The target is a GatB/YqeY domain-containing protein from Syntrophobacteraceae, with this sequence: MELLEKIEQALKDAIKGQDEDKRNTMRMLLTAIKNKEKELLRQPTESEIHQLIARAIKQRKDSIEQFLRGGRNDLAEKEKKEIEILQSFLPKPLEAEALTALVAEAIRETGAASLKDVGKVMKVLMPRVAGRADGKTVQEMVRARLGAS

The starting design is an 84-residue helical minibinder: DQEFVERLLSKLLRAADGKLYREYDAALFEDDEALRRFLRKYARDVRRAFREFLRETLPAFRRRYNRLFRAYFRERGVYDEVMR

Folding the sequences together gives this model.
């Protein structure tokens, strides 16, 4: 599996290069992957690994907010660097125009007309945006379009 | 909250003692029992790092962080070792 091998190699490189921030971040990610493997009773797919990375990023964004409110900018900066490391394993985020087009296309394909149809749209749309857009942001975009009609 | 405390403790221990941090990091990746053994073995060092963090944190947030750490130590079954 290329992504898992890439993450494992990044850990090895961080150990050799004595980059403790990267080493810690990669080991924590690999632990999350290992725990997911135990839960699934199989190796996670690349998409499932992307979801684990996205969760790790969200947790660190939440921590940044807490550290800033606590007056600990130094700790918030460390979290930001860990986010940069994690983001390097995700595909490039979708541009706003591309995301907008995918949302509009999914609405057309499902025949969605109202807020009752948000779930139907999300089922079609989420595999297409996997790892490249925030799920809540996508959902809000869908709701806004369906509520405007 | 348990993951938040674990990441925060990691950063605090790393700042305090690199060898201590590496043992903590290894215990985290092994299992819950290894983590519990680490916290018991190094209870005084963990307490010292936590108290230093509280002292350096804005007073308005000390109560919240203290509550989070106490809950973490209780969940791990090491409250008496660390907080006493």

The site is a mostly helical surface with a small nonpolar patch and many charged side chains. On the target, F67 and L75 form the patch, next to a loop containing G71 and R72. The acidic E79 and E82 follow, while another stretch presents E20, D21, R23, N24, R27 and M28. The binder's first helix lays F4 and L8 against target F67 and makes salt bridges through E3, R7, K11 and R14. Its second helix meets the target around N24, and the region linking its third and fourth helices lies against the target loop.

All structures here are computed, and every statement about binding is a prediction drawn from a modeled interface rather than a measurement. Each design is compared with the baseline, the best sequence so far, and all substitutions are in the binder.

The substitution R64Q, in the fourth helix, is predicted to leave binding about the same. Arginine only grazes target Q66, and glutamine does likewise, which suggests that the positive charge contributes little here. Elsewhere, binder R14 loses its salt bridge to target E20 with no evident net cost. The starting design remains the baseline.

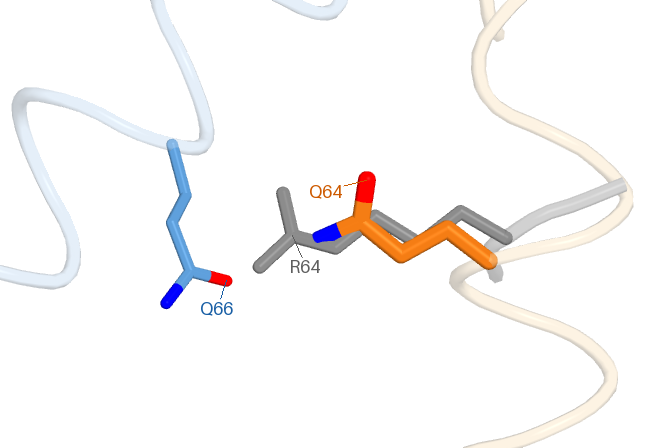
R64Q is shown beside target Q66, with the old side chain in gray, the new one in orange and the target in blue. The close-ups each come from a single predicted structure, whose polar contacts are dashed; the discussion ignores those that don't recur across predictions.

A26Y, in the second helix, is predicted to stabilize the complex. The alanine makes marginal contact with target R27, but the much larger tyrosine finds no lasting partner on the target, and the salt bridge from binder R14 to target E20 disappears. These contacts do not explain the gain, which may reflect an indirect effect on how the helix sits. A26Y enters the baseline.

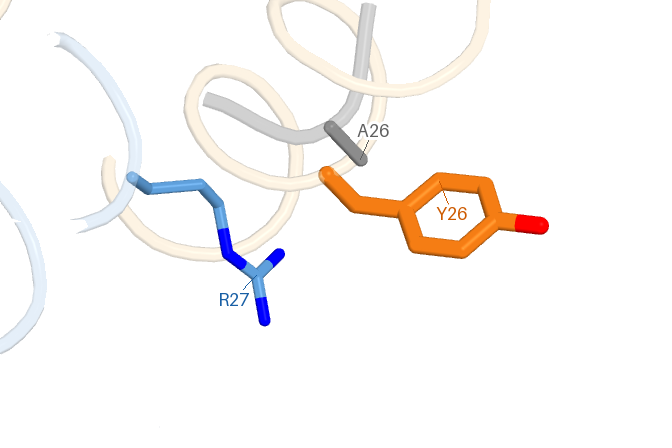
A26Y is shown with target R27.

With F4M in the first helix, the design is expected to be a much weaker binder. Phenylalanine rests against target S63 and F67, whereas methionine only brushes S63 and Q66. Binder L8 gains contact with target L75, but binder F29 leaves target M28, and binder L58 loses its backbone hydrogen bond to target G70. A flexible chain cannot reproduce the flat face of an aromatic ring, although the size of the penalty may owe more to the accompanying losses across the interface. The baseline keeps F4.

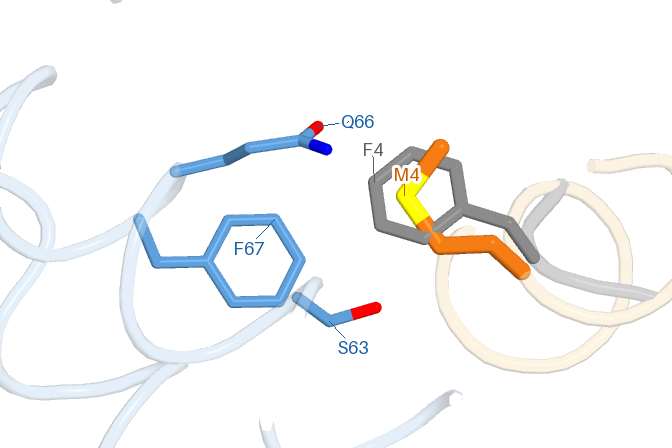
F4M appears alongside target S63, Q66 and F67.

E3G, one position earlier, is predicted to weaken binding greatly. The glutamate forms a hydrogen bond with target Q59, and glycine, lacking a side chain, keeps no stable contact. A salt bridge between binder R22 and target E20 also goes. Because glycine favors a helix far less than glutamate does, the substitution may both remove a polar anchor and loosen the start of the first helix. It is not carried forward.

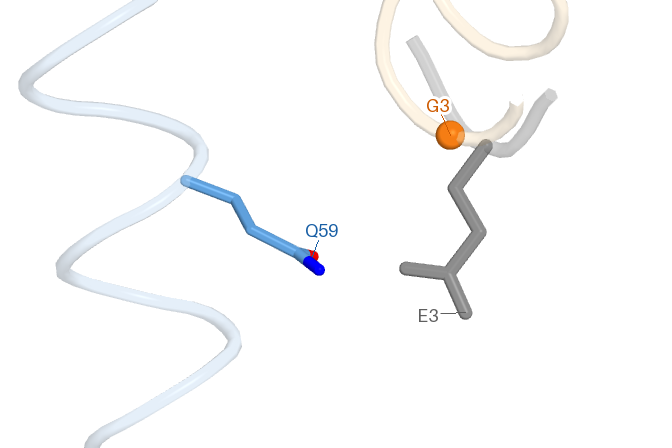
E3G is shown with target Q59.

A design combining F29K, L58P and Y65F is expected to bind about as well as the baseline. In the second helix, F29 lies against target R27 and M28, while lysine only just reaches T31. In the binder's loop, proline has no amide hydrogen to donate, and the backbone hydrogen bond from position 58 to target G70 is lost. In the fourth helix, Y65F gives up a hydrogen bond to the backbone of target Q66 and settles against F67, G70 and R72.

The binder also shifts as a whole, gaining packing through E3, F4 and R14 and losing some through R7 and K11. Gains and losses appear to balance, though no substitution can be judged separately. The baseline is unchanged.

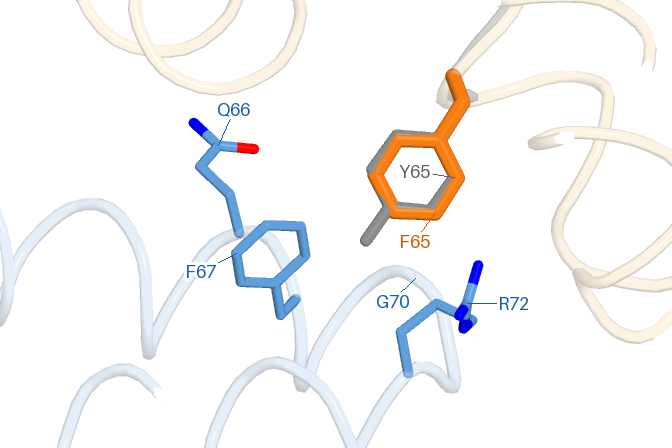
Y65F is shown with target Q66, F67, G70 and R72, with the old binder superimposed on the new pose.

Y65N is predicted to destabilize the complex. Tyrosine holds its hydroxyl far enough out to bond with the backbone of target Q66, but asparagine makes only slight contact with that residue. Binder F29 also loses its hold on target M28. Asparagine can form hydrogen bonds, so the likely shortcoming is its lack of reach and ring surface. Y65 stays.

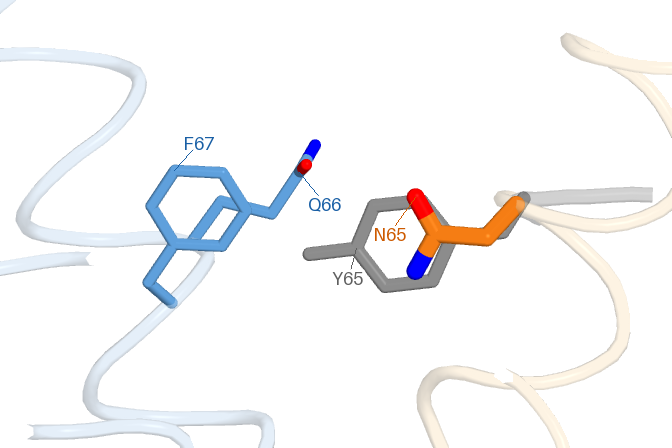
Y65N appears with target Q66 and F67.

In the third helix, A49I gives a design expected to be a weaker binder. Neither alanine nor isoleucine has a persistent contact with the target, so the interface offers no direct explanation. A bulkier, beta-branched residue may fit the binder's own helix less well. The alanine is retained.

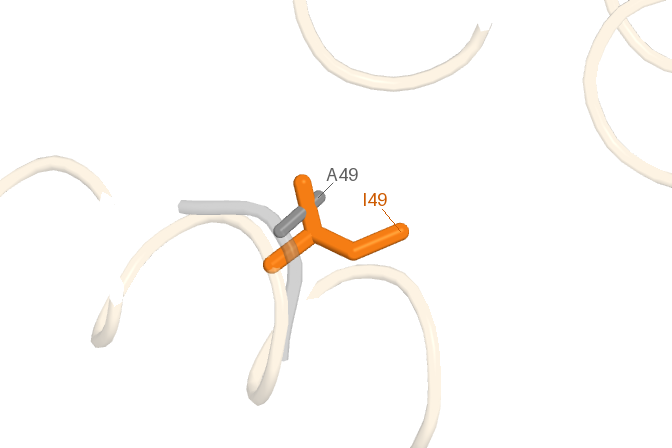
A49I is shown with no target residue near enough to be drawn.

F29V is predicted to weaken binding. The phenylalanine ring spans target R27 and M28, whereas valine reaches only R27. An aromatic ring is a good partner for both the long arginine side chain and the polarizable sulfur of methionine. Since valine is also nonpolar, the result suggests that size and shape matter here as well as hydrophobicity. The baseline keeps F29.

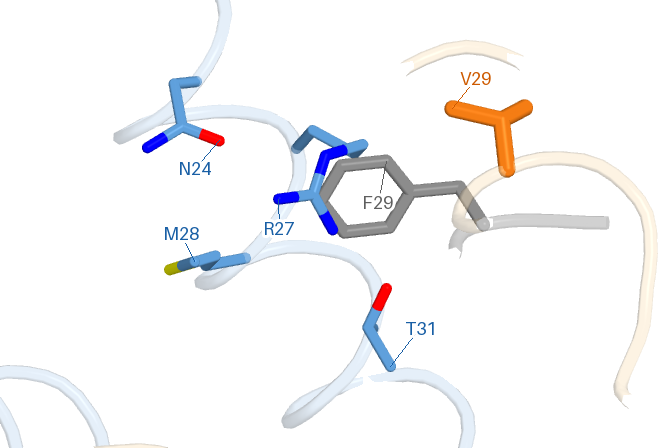
F29V is shown among target N24, R27, M28 and T31.

Together, L28I, F29L and L58A are predicted to destabilize the complex severely. Binder position 28 trades a glancing contact with target M28 for packing against R27, and position 29 keeps R27 but gives up M28. At position 58, alanine loses the backbone hydrogen bond to target G70 and the close fit against G70 and G71, only skimming R69 and G70. Binder R14 regains its salt bridge to target E20, apparently too little to compensate. Two separate patches loosen at once, and the penalty cannot be assigned to a single substitution. None is kept.

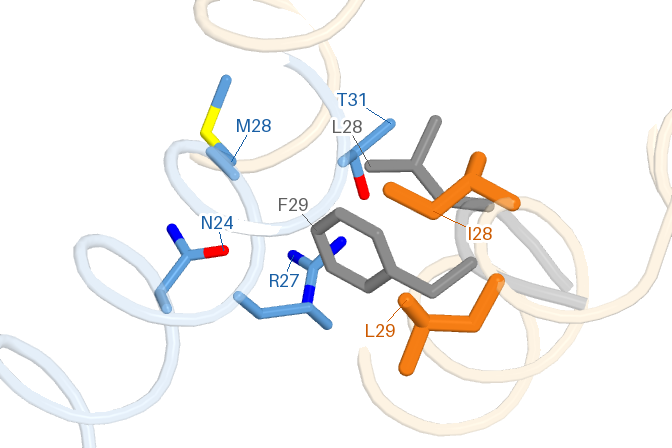
F29L and L28I are shown with target N24, R27, M28 and T31.

E56K, a charge reversal in the third helix, is predicted to strengthen binding. Glutamate forms a salt bridge with target R72, and lysine instead packs against that same arginine. Charge pairing alone would suggest the opposite outcome, and the contacts do not settle the reason. Exposed salt bridges often contribute little, because both partners must shed water to form them, and the methylene chain of lysine may provide useful surface while its charge points away. E56K joins A26Y in the baseline.

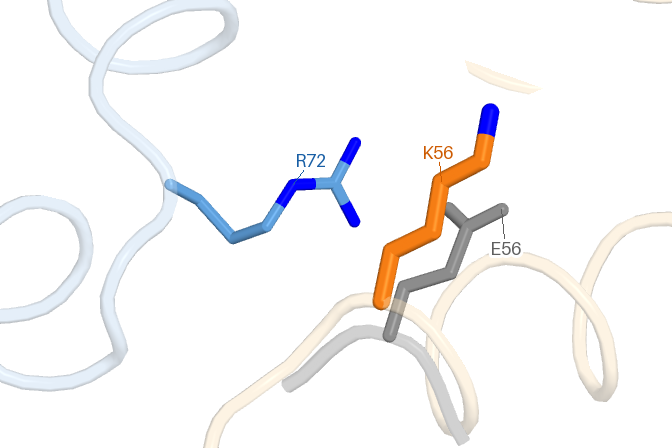
E56K is shown beside target R72.

The F29E design is expected to bind more weakly than this baseline. Glutamate still lies against target R27, but it forms no salt bridge there and loses the ring's contact with M28. The pattern resembles that of valine and again points to the value of covering both target residues. F29 is retained.

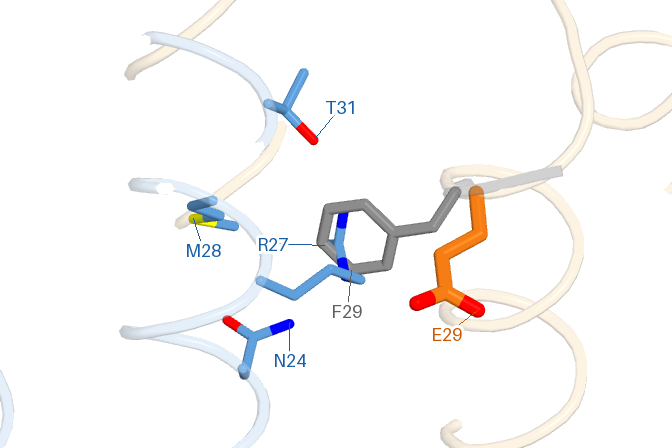
F29E appears with target N24, R27, M28 and T31.

Combining F4M, K11Y and L58K is predicted to weaken binding sharply. Methionine at position 4 rests on target Q66 in place of S63 and F67. Tyrosine at position 11 makes broad contact with target F67, L75, K78 and E79 and hydrogen-bonds to E79, but the lysine's salt bridges to E79 and E82 are gone. K58 preserves the leucine's interactions with target G70 and G71.

Farther away, binder R14, D25 and F29 lose contacts with target E20, N24 and M28, respectively. The missing salt bridges are a plausible contributor, although this design does not isolate them. The baseline stands.

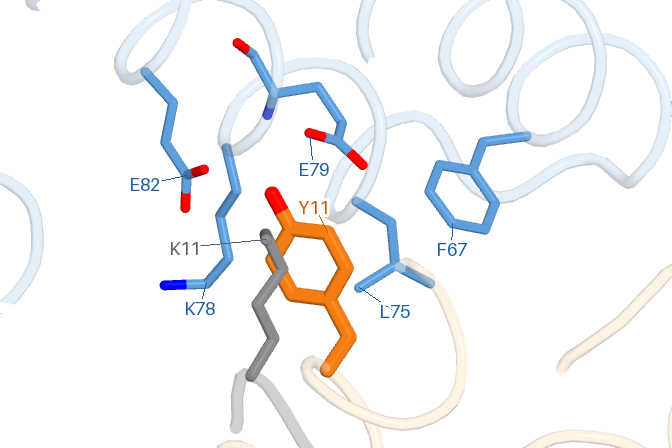
K11Y is shown with target F67, L75, K78, E79 and E82.

Combining F4M, E6D and L58K is predicted to stabilize the complex. M4 only grazes target S63, giving up the phenylalanine's packing on F67. In the same helix, shortening E6 to aspartate removes a faint contact with target M28. K58 again keeps the backbone hydrogen bond to target G70 and the fit against G70 and G71. Meanwhile, binder F53 gains contact with target F67, and binder D25 comes close to the like charge of target E20.

One reading is that F53 supplies the aromatic contact that F4 vacates, which would help explain why F4M is tolerated here despite its large predicted cost alone. Neither E6D nor L58K is tested singly, so the gain belongs to the combination. All three substitutions enter the baseline.

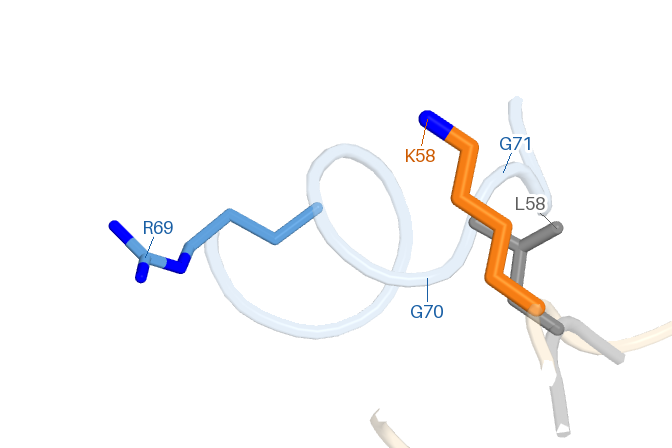
L58K is shown alongside target R69, G70 and G71.

On this background, F29E is expected to give a much weaker binder. Once more, glutamate retains target R27 and loses M28. The close approach of binder D25 to target E20 is relieved, but binder F53 also comes away from target F67. With F4 no longer present, that second loss may explain why the penalty is larger than before. The substitution is not adopted.

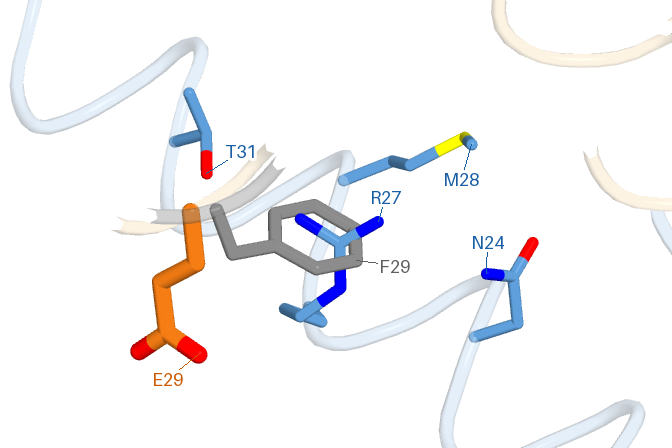
F29E is shown near target N24, R27, M28 and T31.

K11Y on its own is predicted to destabilize the complex. Lysine lays its hydrocarbon chain along target L75 and K78 and pairs its charged tip with E79 and E82. Tyrosine contacts all of these residues, but replaces the salt bridges with hydrogen bonds from an uncharged side chain. The neighboring acids appear to prefer a positive partner.

Other changes are mixed: binder L8 gains packing on target L75 and binder Y21 bonds to target R23, while binder R14 approaches the like charge of target K78 and binder D25 loses its hydrogen bond to target N24. The baseline keeps K11.

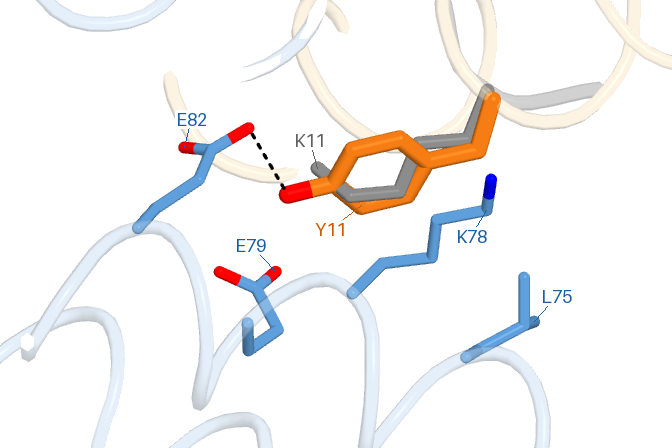
K11Y appears with target L75, K78, E79 and E82.

A design carrying Y21H, F29E and Y65F is expected to be a far weaker binder. In the second helix, H21 keeps a hydrogen bond to target E20 but lacks the tyrosine's packing. E29 now forms a salt bridge with target R27, yet still leaves M28 uncovered. F65 lies against target Q66 as well as F67, which Y65 already contacts in this baseline.

Binder M4, L8 and Y26 gain packing, while binder K11 loses target L75 and binder D25 loses its salt bridge to target R23. The individual effects cannot be separated, but the new charge pair is evidently insufficient to offset the losses. The baseline is unchanged.

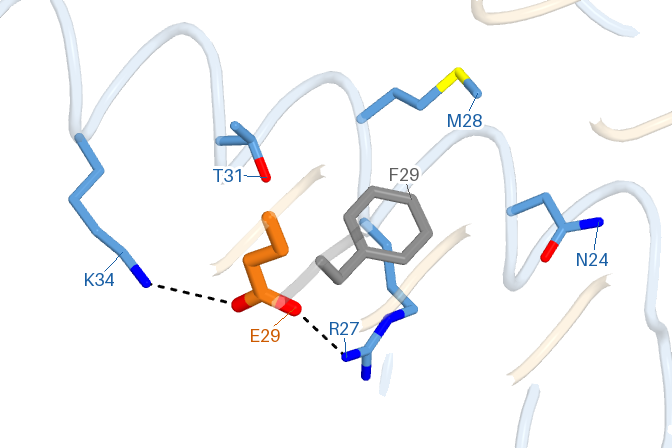
F29E is shown with target N24, R27, M28, T31 and K34.

Y21H alone is predicted to weaken binding. Tyrosine both rests against target E20 and hydrogen-bonds to it, whereas histidine makes only light contact with E20, R23 and N24. Binder S10 gains a hydrogen bond to target N24, but binder F53 loses its packing on target F67. The smaller ring seems unable to supply surface contact and a polar bond together. Y21 is retained.

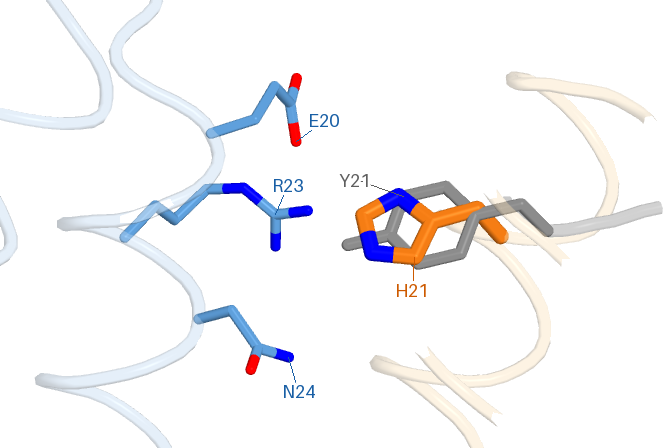
Y21H is shown beside target E20, R23 and N24.

The best design overall carries F4M, E6D, A26Y, E56K and L58K. Its interface is modeled with confidence, and it is expected to be a much stronger binder than the starting design.

Its sequence is: DQEMVDRLLSKLLRAADGKLYREYDYALFEDDEALRRFLRKYARDVRRAFREFLRKTKPAFRRRYNRLFRAYFRERGVYDEVMR

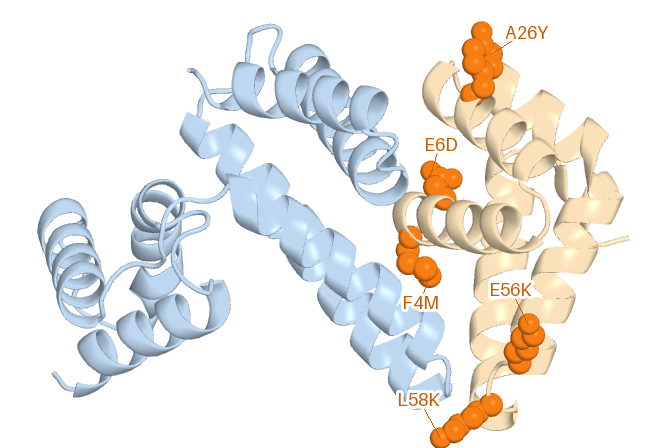
The whole final complex is shown with the target in pale blue, the binder in pale orange and the side chains that differ from the start as orange spheres.

Against this target, the predictions favor a first helix whose charges complement the surface beneath it. Binder E3 pairs with target R55 and bonds to Q59, binder R7 reaches target S63 and E79, and binder R14 pairs with target D21. Position 11 is best served by a long, positive side chain that can lie along target L75 and K78 while meeting E79 and E82. In the second helix, the models favor large aromatic residues, with tyrosine at 21 against target E20 and phenylalanine at 29 across target R27 and M28. Between them, binder D25 engages target R23 and N24.

The favored designs also keep target F67 covered, finally by binder L8, F53 and Y65, and preserve the backbone hydrogen bond from position 58 to target G70, which both leucine and lysine support. Tyrosine at 26 and lysine at 56 are preferred for reasons the contacts leave open, and methionine at 4 is favored only in the company of D6 and K58. The predictions argue against glycine at 3, tyrosine at 11, histidine at 21, small or acidic residues at 29, isoleucine at 49 and asparagine at 65.